Mutating a helical minibinder against a MarR family transcriptional regulator

Target sequence: MTTSSAPASSTPFYGKSHSPAEESVGYLMRKVMSSIRTQADAQLSTHDLTFAQWLPLFKISKCQAMTGQAAATVAVMARELETDAASMTRTLDRLEAKGLVLRERSTTDRRVVHVVLTPEGEAVAAKVPPVLAEVLNNHLRGFTRDEWQQLLSMLRRMLANGDAVRQEQQQQPPAA

Starting binder sequence: PPPPAMLLLLALLYADLARALAREIRARRRRGDDDDADEAEELEDDLRDAASYSRIFLRRFRRWMREYRRRRRRRRRR

Modelled complex:
């Protein structure tokens, strides 16, 4: 069947010896991500927030809608963010020093200390999604809607190829 | 809850942050520049956190993709 004539264009785009980095999809993707992250950090720094500190604030905000034993504690935060309690305590100390969080001892179990956002903490945590959208749109300046749609399409095709390889590996037990 | 594209974006942004922090920490060690112990500790904490957050978002993105494919297969058979 000639419908699978992809072998006719079987020359790989990347060999063992590579041309300039400007032709590397991996290099360009990394540079774009670094640019987005750096610019997001710069915008967040105007609110005295690092990108590393945003996720704890966001998580506390989500936990504040919960009550009782599901409320944010150092233990819950450490587990949810997959870090140890000592590291989480230091992060919360820094956020409290910035006036973004408060600690309150539980009235039902004095060993439990709850973490809540201050009004300033809530305002700052809410700024990250708009900042990310703005930074993304700035990197898409000058793109037409068709160009944006084509970029999405090509990225989706790459994702589908990666998924196919992963499914092939699932048909064989992992070596490790 | 962040949409799936945001999950992958966040995973990649935190991975980039972790690499940048690791590079900065190594550069400070080579210069012998430990003049602020609190700053050094904060960098180490941020590195550990960024690496963890990258893994969390990537895992959630992969989980979403698996569930999305299952739902698409079921809907196509309706």
């Amino acid at each position: 069947m000639t419908t699978s004539s992809a072998p006719a264009s079987s020359t790989p785009f990347y060999g063992k010896s590579h041309s300039p980095a400007e032709e590397s999809v991996g290099y360009l993707m990394r540079k774009v991500m670094s640019s987005i992250r750096t610019q997001a950090d710069a915008q967040l720094s105007t609110h005295d927030l690092t990108f590393a500190q945003w996720l704890p604030l966001f998580k506390i905000s989500k936990c504040q809608a919960m009550t009782g034993q599901a409320a944010a504690t150092v233990a819950v935060m450490a587990r949810e963010l997959e870090t140890d309690a000592a590291s989480m305590t230091r992060t919360l100390d820094r956020l409290e020093a910035k006036g973004l969080v408060l600690r309150e001892r539980s009235t039902t179990d004095r060993r439990v200390v709850h973490v809540v956002l201050t009004p300033e903490g809530e305002a700052v945590a809410a700024k990250v999604p708009p900042v990310l959208a703005e930074v993304l749109n700035n990197h898409l300046r000058g793109f037409t809607r068709d160009e944006w749609q084509q970029l999405l399409s090509m990225l989706r095709r790459m994702l589908a190829n990666g998924d196919a390889v992963r499914q092939e590996q699932q048909q064989q037990p992992p070596a490790a | 809850p962040p949409p799936p594209a945001m999950l992958l974006l966040l995973a990649l942004l935190y991975a980039d942050l972790a690499r940048a922090l690791a590079r900065e920490i190594r550069a400070r060690r080579r210069r012998g520049d430990d003049d602020d112990a609190d700053e050094a500790e904060e960098l180490e904490d941020d590195l550990r956190d960024a690496a963890s957050y990258s893994r969390i978002f990537l895992r959630r993105f992969r989980r979403w993709m698996r569930e999305y494919r299952r739902r698409r297969r079921r809907r196509r058979r309706r």

Everything said here about structure and binding comes from computational prediction, not from measurement.

1. Is p.Leu10Asp/p.Glu42Tyr likely to hurt the interaction, given that binder Leu10 rests against target Phe51 and Trp54, and binder Glu42 against target Arg94? Yes, it is predicted to hurt badly, and the starting design remains the parent sequence. The variant has no reliable placement on the target. A carboxylate beside aromatic rings and the removal of an acid near an arginine could both be costly, and this step cannot separate them.

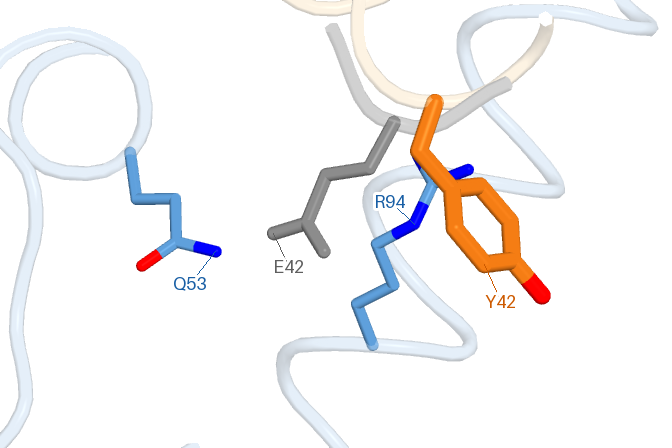
The binder's p.Glu42Tyr is overlaid on the parent pose near target Gln53 and Arg94, with the old side chain gray, the new one orange and target residues blue. The close-ups each come from a single predicted structure, whose polar contacts are dashed; the text counts only contacts that most of the models share.

2. Binder Asp49 hydrogen-bonds to target Thr91, and binder Tyr53 lies against target Leu55, Pro56 and Leu81. Is p.Asp49Leu/p.Tyr53Phe positive, negative or null for affinity? Positive, the prediction says, and this becomes the parent sequence. Leu49 now meets target Ala52 and Leu81, while Phe53 keeps Leu55 and Leu81. A hydrogen bond to target Ser87 passes from binder Arg48 to Asp45. The patch is largely nonpolar, so the pair probably helps by presenting less polar side chains to it.

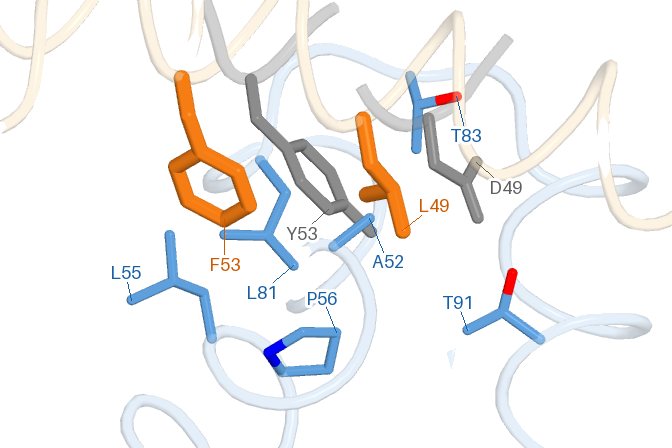
The binder's p.Asp49Leu/p.Tyr53Phe is shown with target Ala52, Leu55, Pro56, Leu81 and Thr91.

3. Binder Leu10 now only grazes target Leu132, while binder Glu41 forms salt bridges with target Arg90 and Arg94. Does p.Leu10Ile/p.Glu41Gln bind less or more avidly than the parent sequence? About equally avidly in the model, so neither mutation is kept. Ile10 makes no lasting contact, and Gln41 stays against Arg90 without the salt bridges. Those bridges may be worth little, perhaps because other binder acids lie nearby.

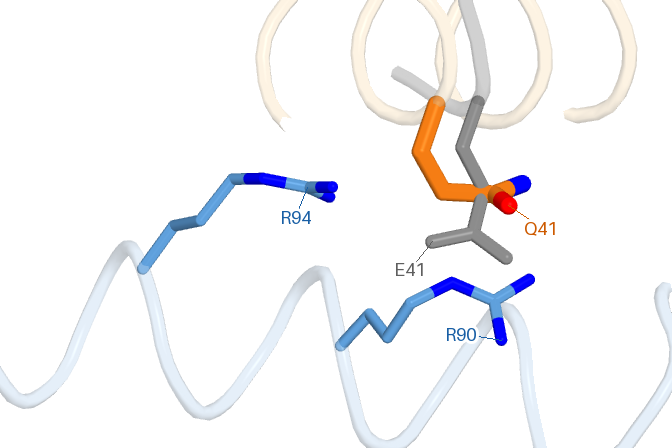
The binder's p.Glu41Gln is shown with target Arg90 and Arg94.

4. Binder Tyr14 lies against target Phe51 and Leu55, hydrogen-bonding to Trp54 and the Phe51 backbone. Binder Ser52 hydrogen-bonds to the backbone of target Leu81 and touches Glu82. Is p.Tyr14Phe/p.Ser52Glu likely to hurt the interaction? Yes, severely by prediction, and the parent sequence stands. No dependable binding geometry emerges. Glutamate may crowd the serine's site and repel target Glu82, although the missing tyrosine hydroxyl cannot be excluded on this evidence alone.

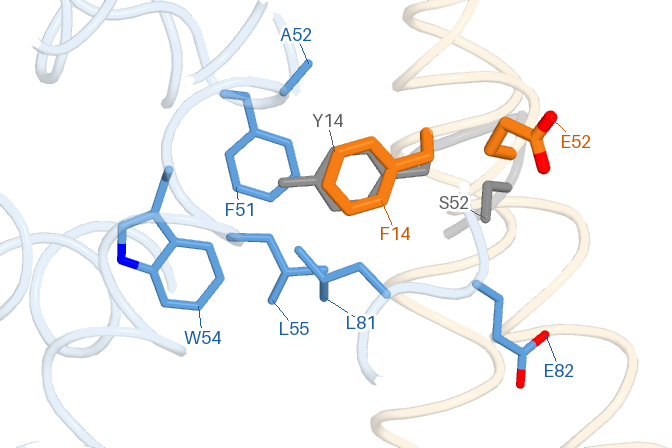
The binder's p.Tyr14Phe/p.Ser52Glu is shown with target Phe51, Trp54, Leu55, Leu81 and Glu82.

5. How does p.Glu42Met/p.Ser52Met rate for affinity, when binder Glu42 engages target Gln53, Arg94 and Lys98, and binder Ser52 sits at the target's Leu81–Glu82 turn? Strongly negative, as computed, and it is discarded. The model cannot place this variant with confidence. Methionine is uncharged, so size is a plausible problem common to both replacements of Ser52. However, Glu42 also gives up its hydrogen bond to Gln53 and its salt bridge to Lys98, which could matter as much.

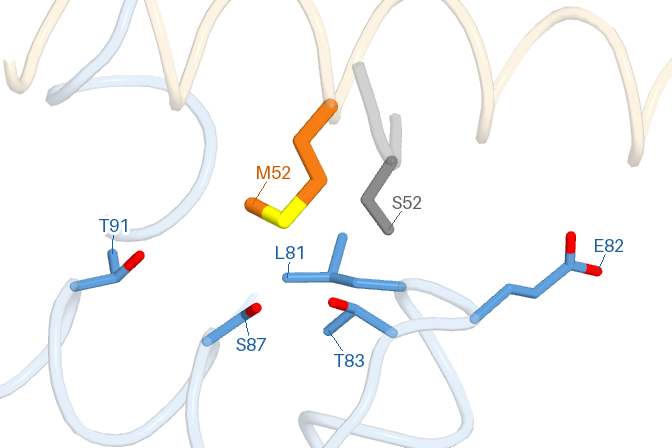
The binder's p.Ser52Met is shown with target Leu81, Glu82, Thr83, Ser87 and Thr91.

6. Binder Arg55 just brushes target Glu82, and binder Phe57 leans on target Leu55. Does p.Arg55Tyr/p.Phe57Trp bind less or more avidly? Less avidly, according to the prediction, so the parent sequence is retained. Neither new ring settles against the target. Binder Leu49 also loses target Ala52, and binder Phe53 loses target Leu81, suggesting that the bulkier pair disturbs how the second helix sits.

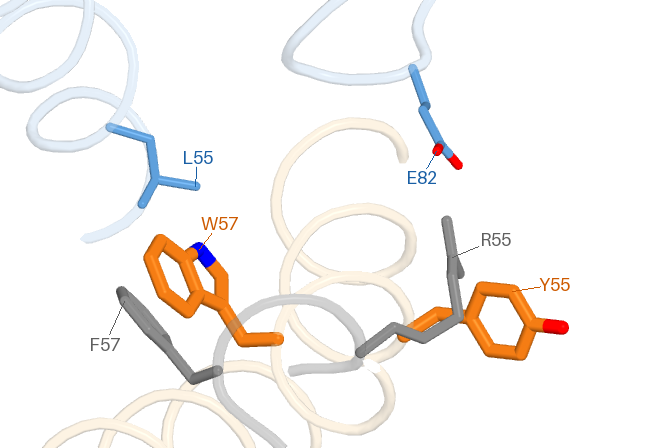
The binder's p.Arg55Tyr/p.Phe57Trp is shown with target Leu55 and Glu82.

7. Would p.Phe53Tyr/p.Ile56Phe hurt the interaction, with binder Phe53 on target Leu55 and Leu81, and binder Ile56 on target Leu81 and Glu82? No, the predicted interaction stays about the same, and the variant is not adopted. Tyr53 adds a hydrogen bond to the backbone of target Ala52, and Phe56 keeps the isoleucine's partners. Position 53 appears to accept either ring, and the added contacts bring no evident gain.

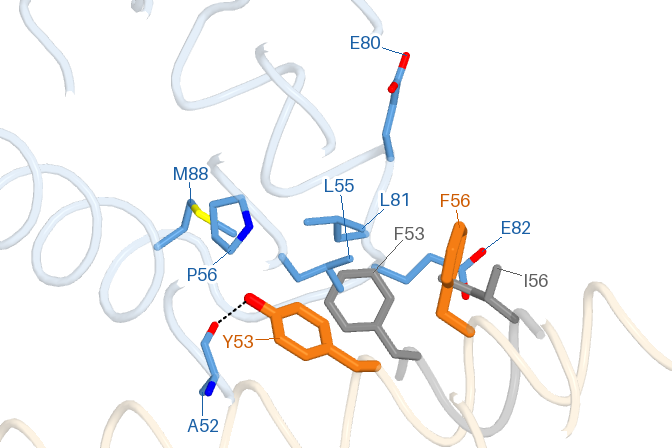
The binder's p.Phe53Tyr/p.Ile56Phe is shown with target Ala52, Leu55, Leu81 and Glu82.

8. Binder Ala5 scarcely reaches target Leu152, and binder Leu17 contacts target Arg37, Phe51 and Ala52. Is p.Ala5Leu/p.Leu17Asn positive, negative or null for affinity? Positive in the model, and both mutations enter the parent sequence. Leu5 has no stable partner, while Asn17 retains Arg37 and Phe51. Elsewhere, binder Leu8 gains target Leu159, and the salt bridge to target Asp163 passes from binder Arg62 to Arg69. A polar amide may suit the neighborhood of Arg37, but the contacts do not clearly explain the gain.

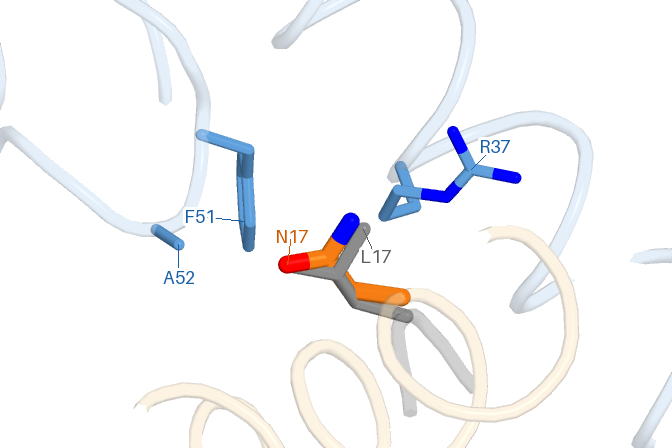
The binder's p.Leu17Asn is shown with target Arg37, Phe51 and Ala52.

9. Binder Tyr14 sits among target Phe51, Trp54 and Leu55, while binder Asp16 touches target Ser34 and forms a salt bridge with Arg37. Does p.Tyr14Leu/p.Asp16Lys bind less or more avidly? Far less avidly, by prediction, and the parent sequence is unchanged. The computed complex is too uncertain for contacts to be read. Lysine brings a positive charge toward target arginines and leucine removes an aromatic ring, and either could be responsible.

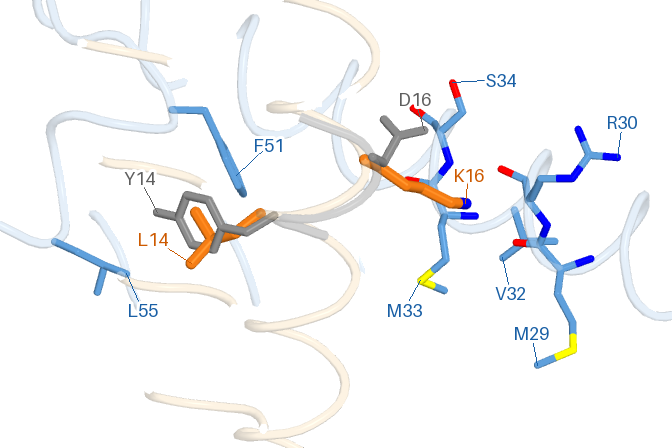
The binder's p.Tyr14Leu/p.Asp16Lys is overlaid on the parent pose near target Arg30, Met33, Ser34, Phe51 and Leu55.

10. Is p.Tyr14Val/p.Asp16Trp likely to hurt, replacing the same binder ring at target Phe51 and the same acid at target Arg37? Yes, the predicted loss is large, and the variant is dropped. Again no trustworthy pose is found. Valine probably leaves the ring's space underfilled, while tryptophan is bulky and cannot form the salt bridge. As in step 9, the ring and the acid are lost together, so their shares are unknown.

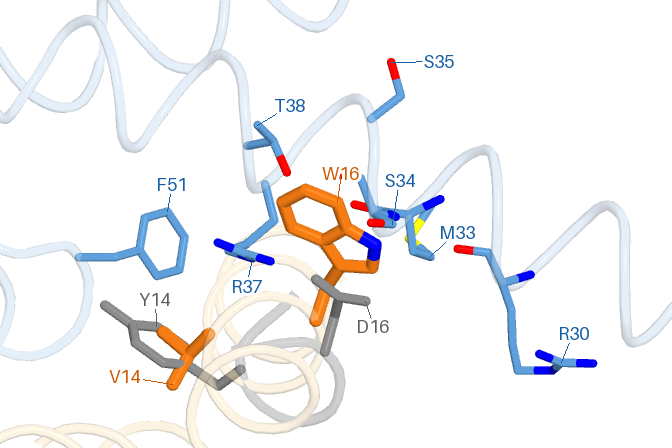
The binder's p.Tyr14Val/p.Asp16Trp is overlaid on the parent pose near target Met33, Ser34, Arg37 and Phe51.

11. Binder Tyr14 hydrogen-bonds to target Trp54 and the Phe51 backbone, and binder Arg69 pairs with target Asp163. How does p.Tyr14Phe/p.Arg69His rate for affinity? Null, as far as the model can tell, so the parent sequence stays. Phe14 rests on Phe51 and Trp54 without those hydrogen bonds, His69 hydrogen-bonds to Asp163, and binder Leu5 picks up target Arg156. The hydroxyl seems dispensable, which points to p.Ser52Glu as the likelier problem in step 4.

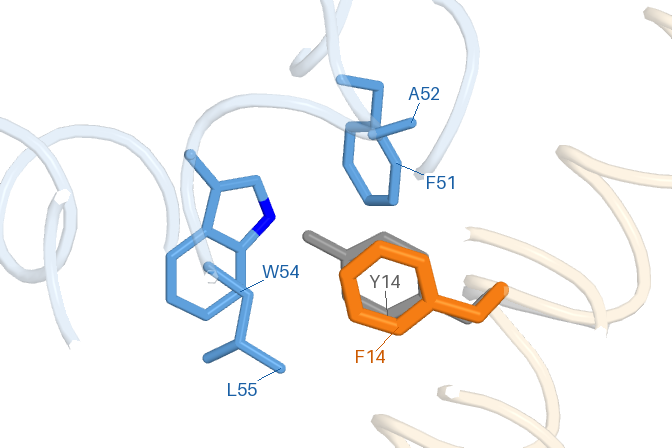
The binder's p.Tyr14Phe is shown with target Phe51, Ala52, Trp54 and Leu55.

12. With binder Asp16 paired to target Arg37 and binder Leu49 against target Leu81, does p.Asp16Glu/p.Leu49Phe bind less or more avidly? It is expected to bind less avidly and is set aside. Glu16 bridges to target Arg30 instead of Arg37 and touches Met33 and Ser34. Phe49 leaves Leu81 for target Thr83, Met88 and Thr91. Both side chains keep their general chemistry but grow and change partners, so fit may matter at one or both sites.

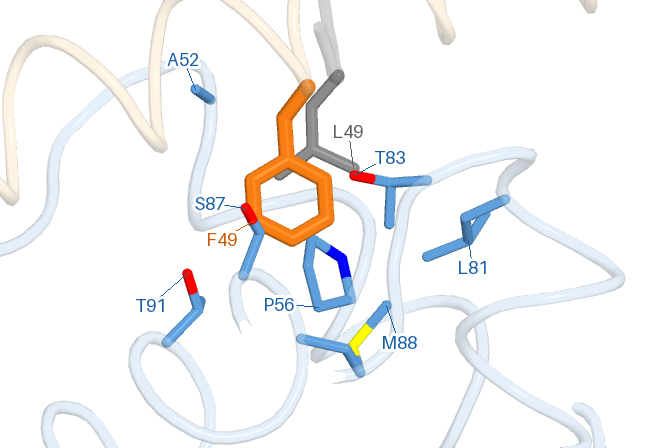
The binder's p.Leu49Phe is shown with target Leu81, Thr83, Met88 and Thr91.

13. Binder Tyr14 still engages target Phe51, Trp54 and Leu55, and binder Ile56 touches target Leu81 and Glu82. Is p.Tyr14Phe/p.Ile56Leu likely to hurt the interaction? No, it is predicted to help, and it becomes the parent sequence. Phe14 and Leu56 pack against those same residues, and binder Pro2 and Leu5 gain target Arg156. Binder Ser52 loses its hydrogen bond to target Leu81, which therefore seems unnecessary. Leucine favors helices more than isoleucine does, and p.Tyr14Phe brought no gain in step 11, but neither mutation is tested alone.

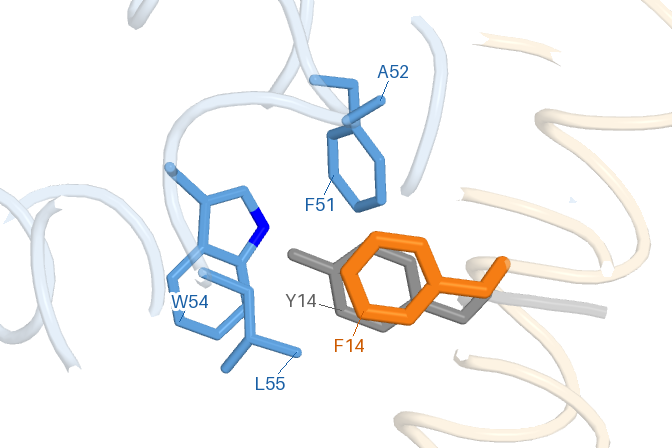
The binder's p.Tyr14Phe is shown beside target Phe51, Ala52, Trp54 and Leu55.

14. Binder Glu41 forms a salt bridge with target Arg90, whereas binder Arg66 has no regular partner on the target. Is p.Glu41Gln/p.Arg66Glu positive, negative or null for affinity? Null, by prediction, and it is not carried forward. Gln41 still lies against Arg90, and Glu66 finds no steady contact. Neither charge appears important, in keeping with step 3 for position 41.

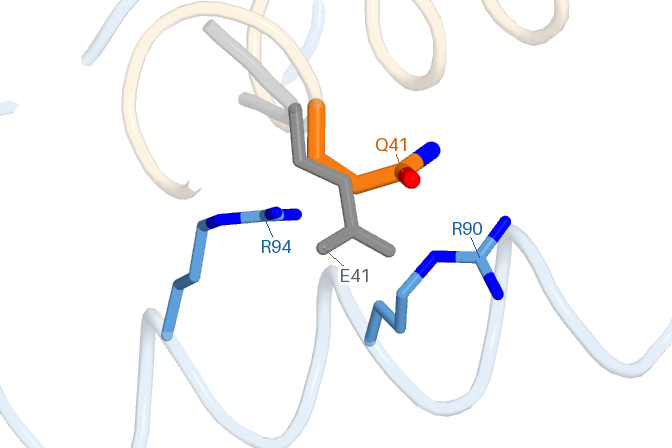
The binder's p.Glu41Gln is shown beside target Arg90 and Arg94.

15. Does p.Pro2Ala/p.Glu41Gln bind less or more avidly, given that binder Pro2 touches target Arg156 and binder Glu41 pairs with target Arg90? About as avidly in the model, leaving the parent sequence in place. Ala2 loses Arg156, while Gln41 again keeps its packing without the salt bridge. The proline contact, at the binder's tip, probably contributes little.

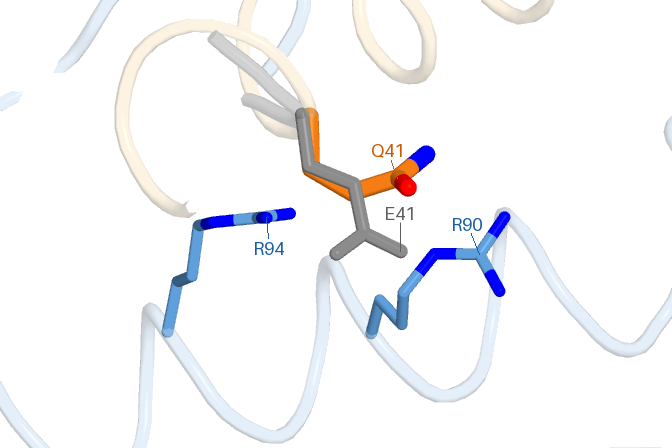
The binder's p.Glu41Gln is shown next to target Arg90 and Arg94.

The best design overall comes from step 13. It carries p.Ala5Leu/p.Tyr14Phe/p.Leu17Asn/p.Asp49Leu/p.Tyr53Phe/p.Ile56Leu and is predicted to be far better than the start, with a confidently modelled interface.

Final binder sequence: PPPPLMLLLLALLFADNARALAREIRARRRRGDDDDADEAEELEDDLRLAASFSRLFLRRFRRWMREYRRRRRRRRRR

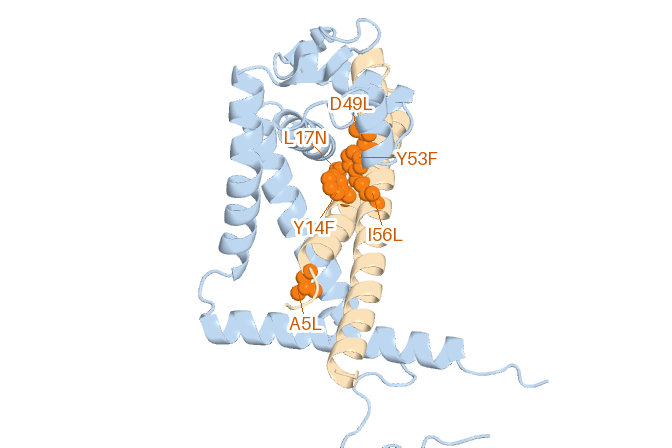
The whole final complex is shown with the target pale blue, the binder pale orange and the side chains that differ from the start as orange spheres.

What does this target want from a binder? The predictions favor a nonpolar center drawn from both helices. On the first, binder Leu9, Leu12 and Leu13 cover target Met33, Leu10 meets Trp54, and an aromatic ring at position 14 sits among Phe51, Trp54 and Leu55 with no need for a hydroxyl. On the second, they favor binder Leu49, Phe or Tyr at 53, Leu56 and Phe57, facing the target surface around Ala52, Leu55 and Leu81.

Around that center, the favored design keeps acids opposite the target's basic residues: binder Asp16 at Arg37, Glu42 at Lys98, and Asp45 at Arg90 and Arg94. It also has a polar Asn17 and a small Ser52, while binder positions 2, 41, 66 and 69 look tolerant of the changes tried.

The predictions disfavor variants with long side chains at binder position 52, an acid at 10, an aliphatic residue at 14, replacements for Asp16 or Glu42, or larger aromatic residues at 49, 55 and 57. Every mutation was tried as part of a pair, so each of these preferences is an inference.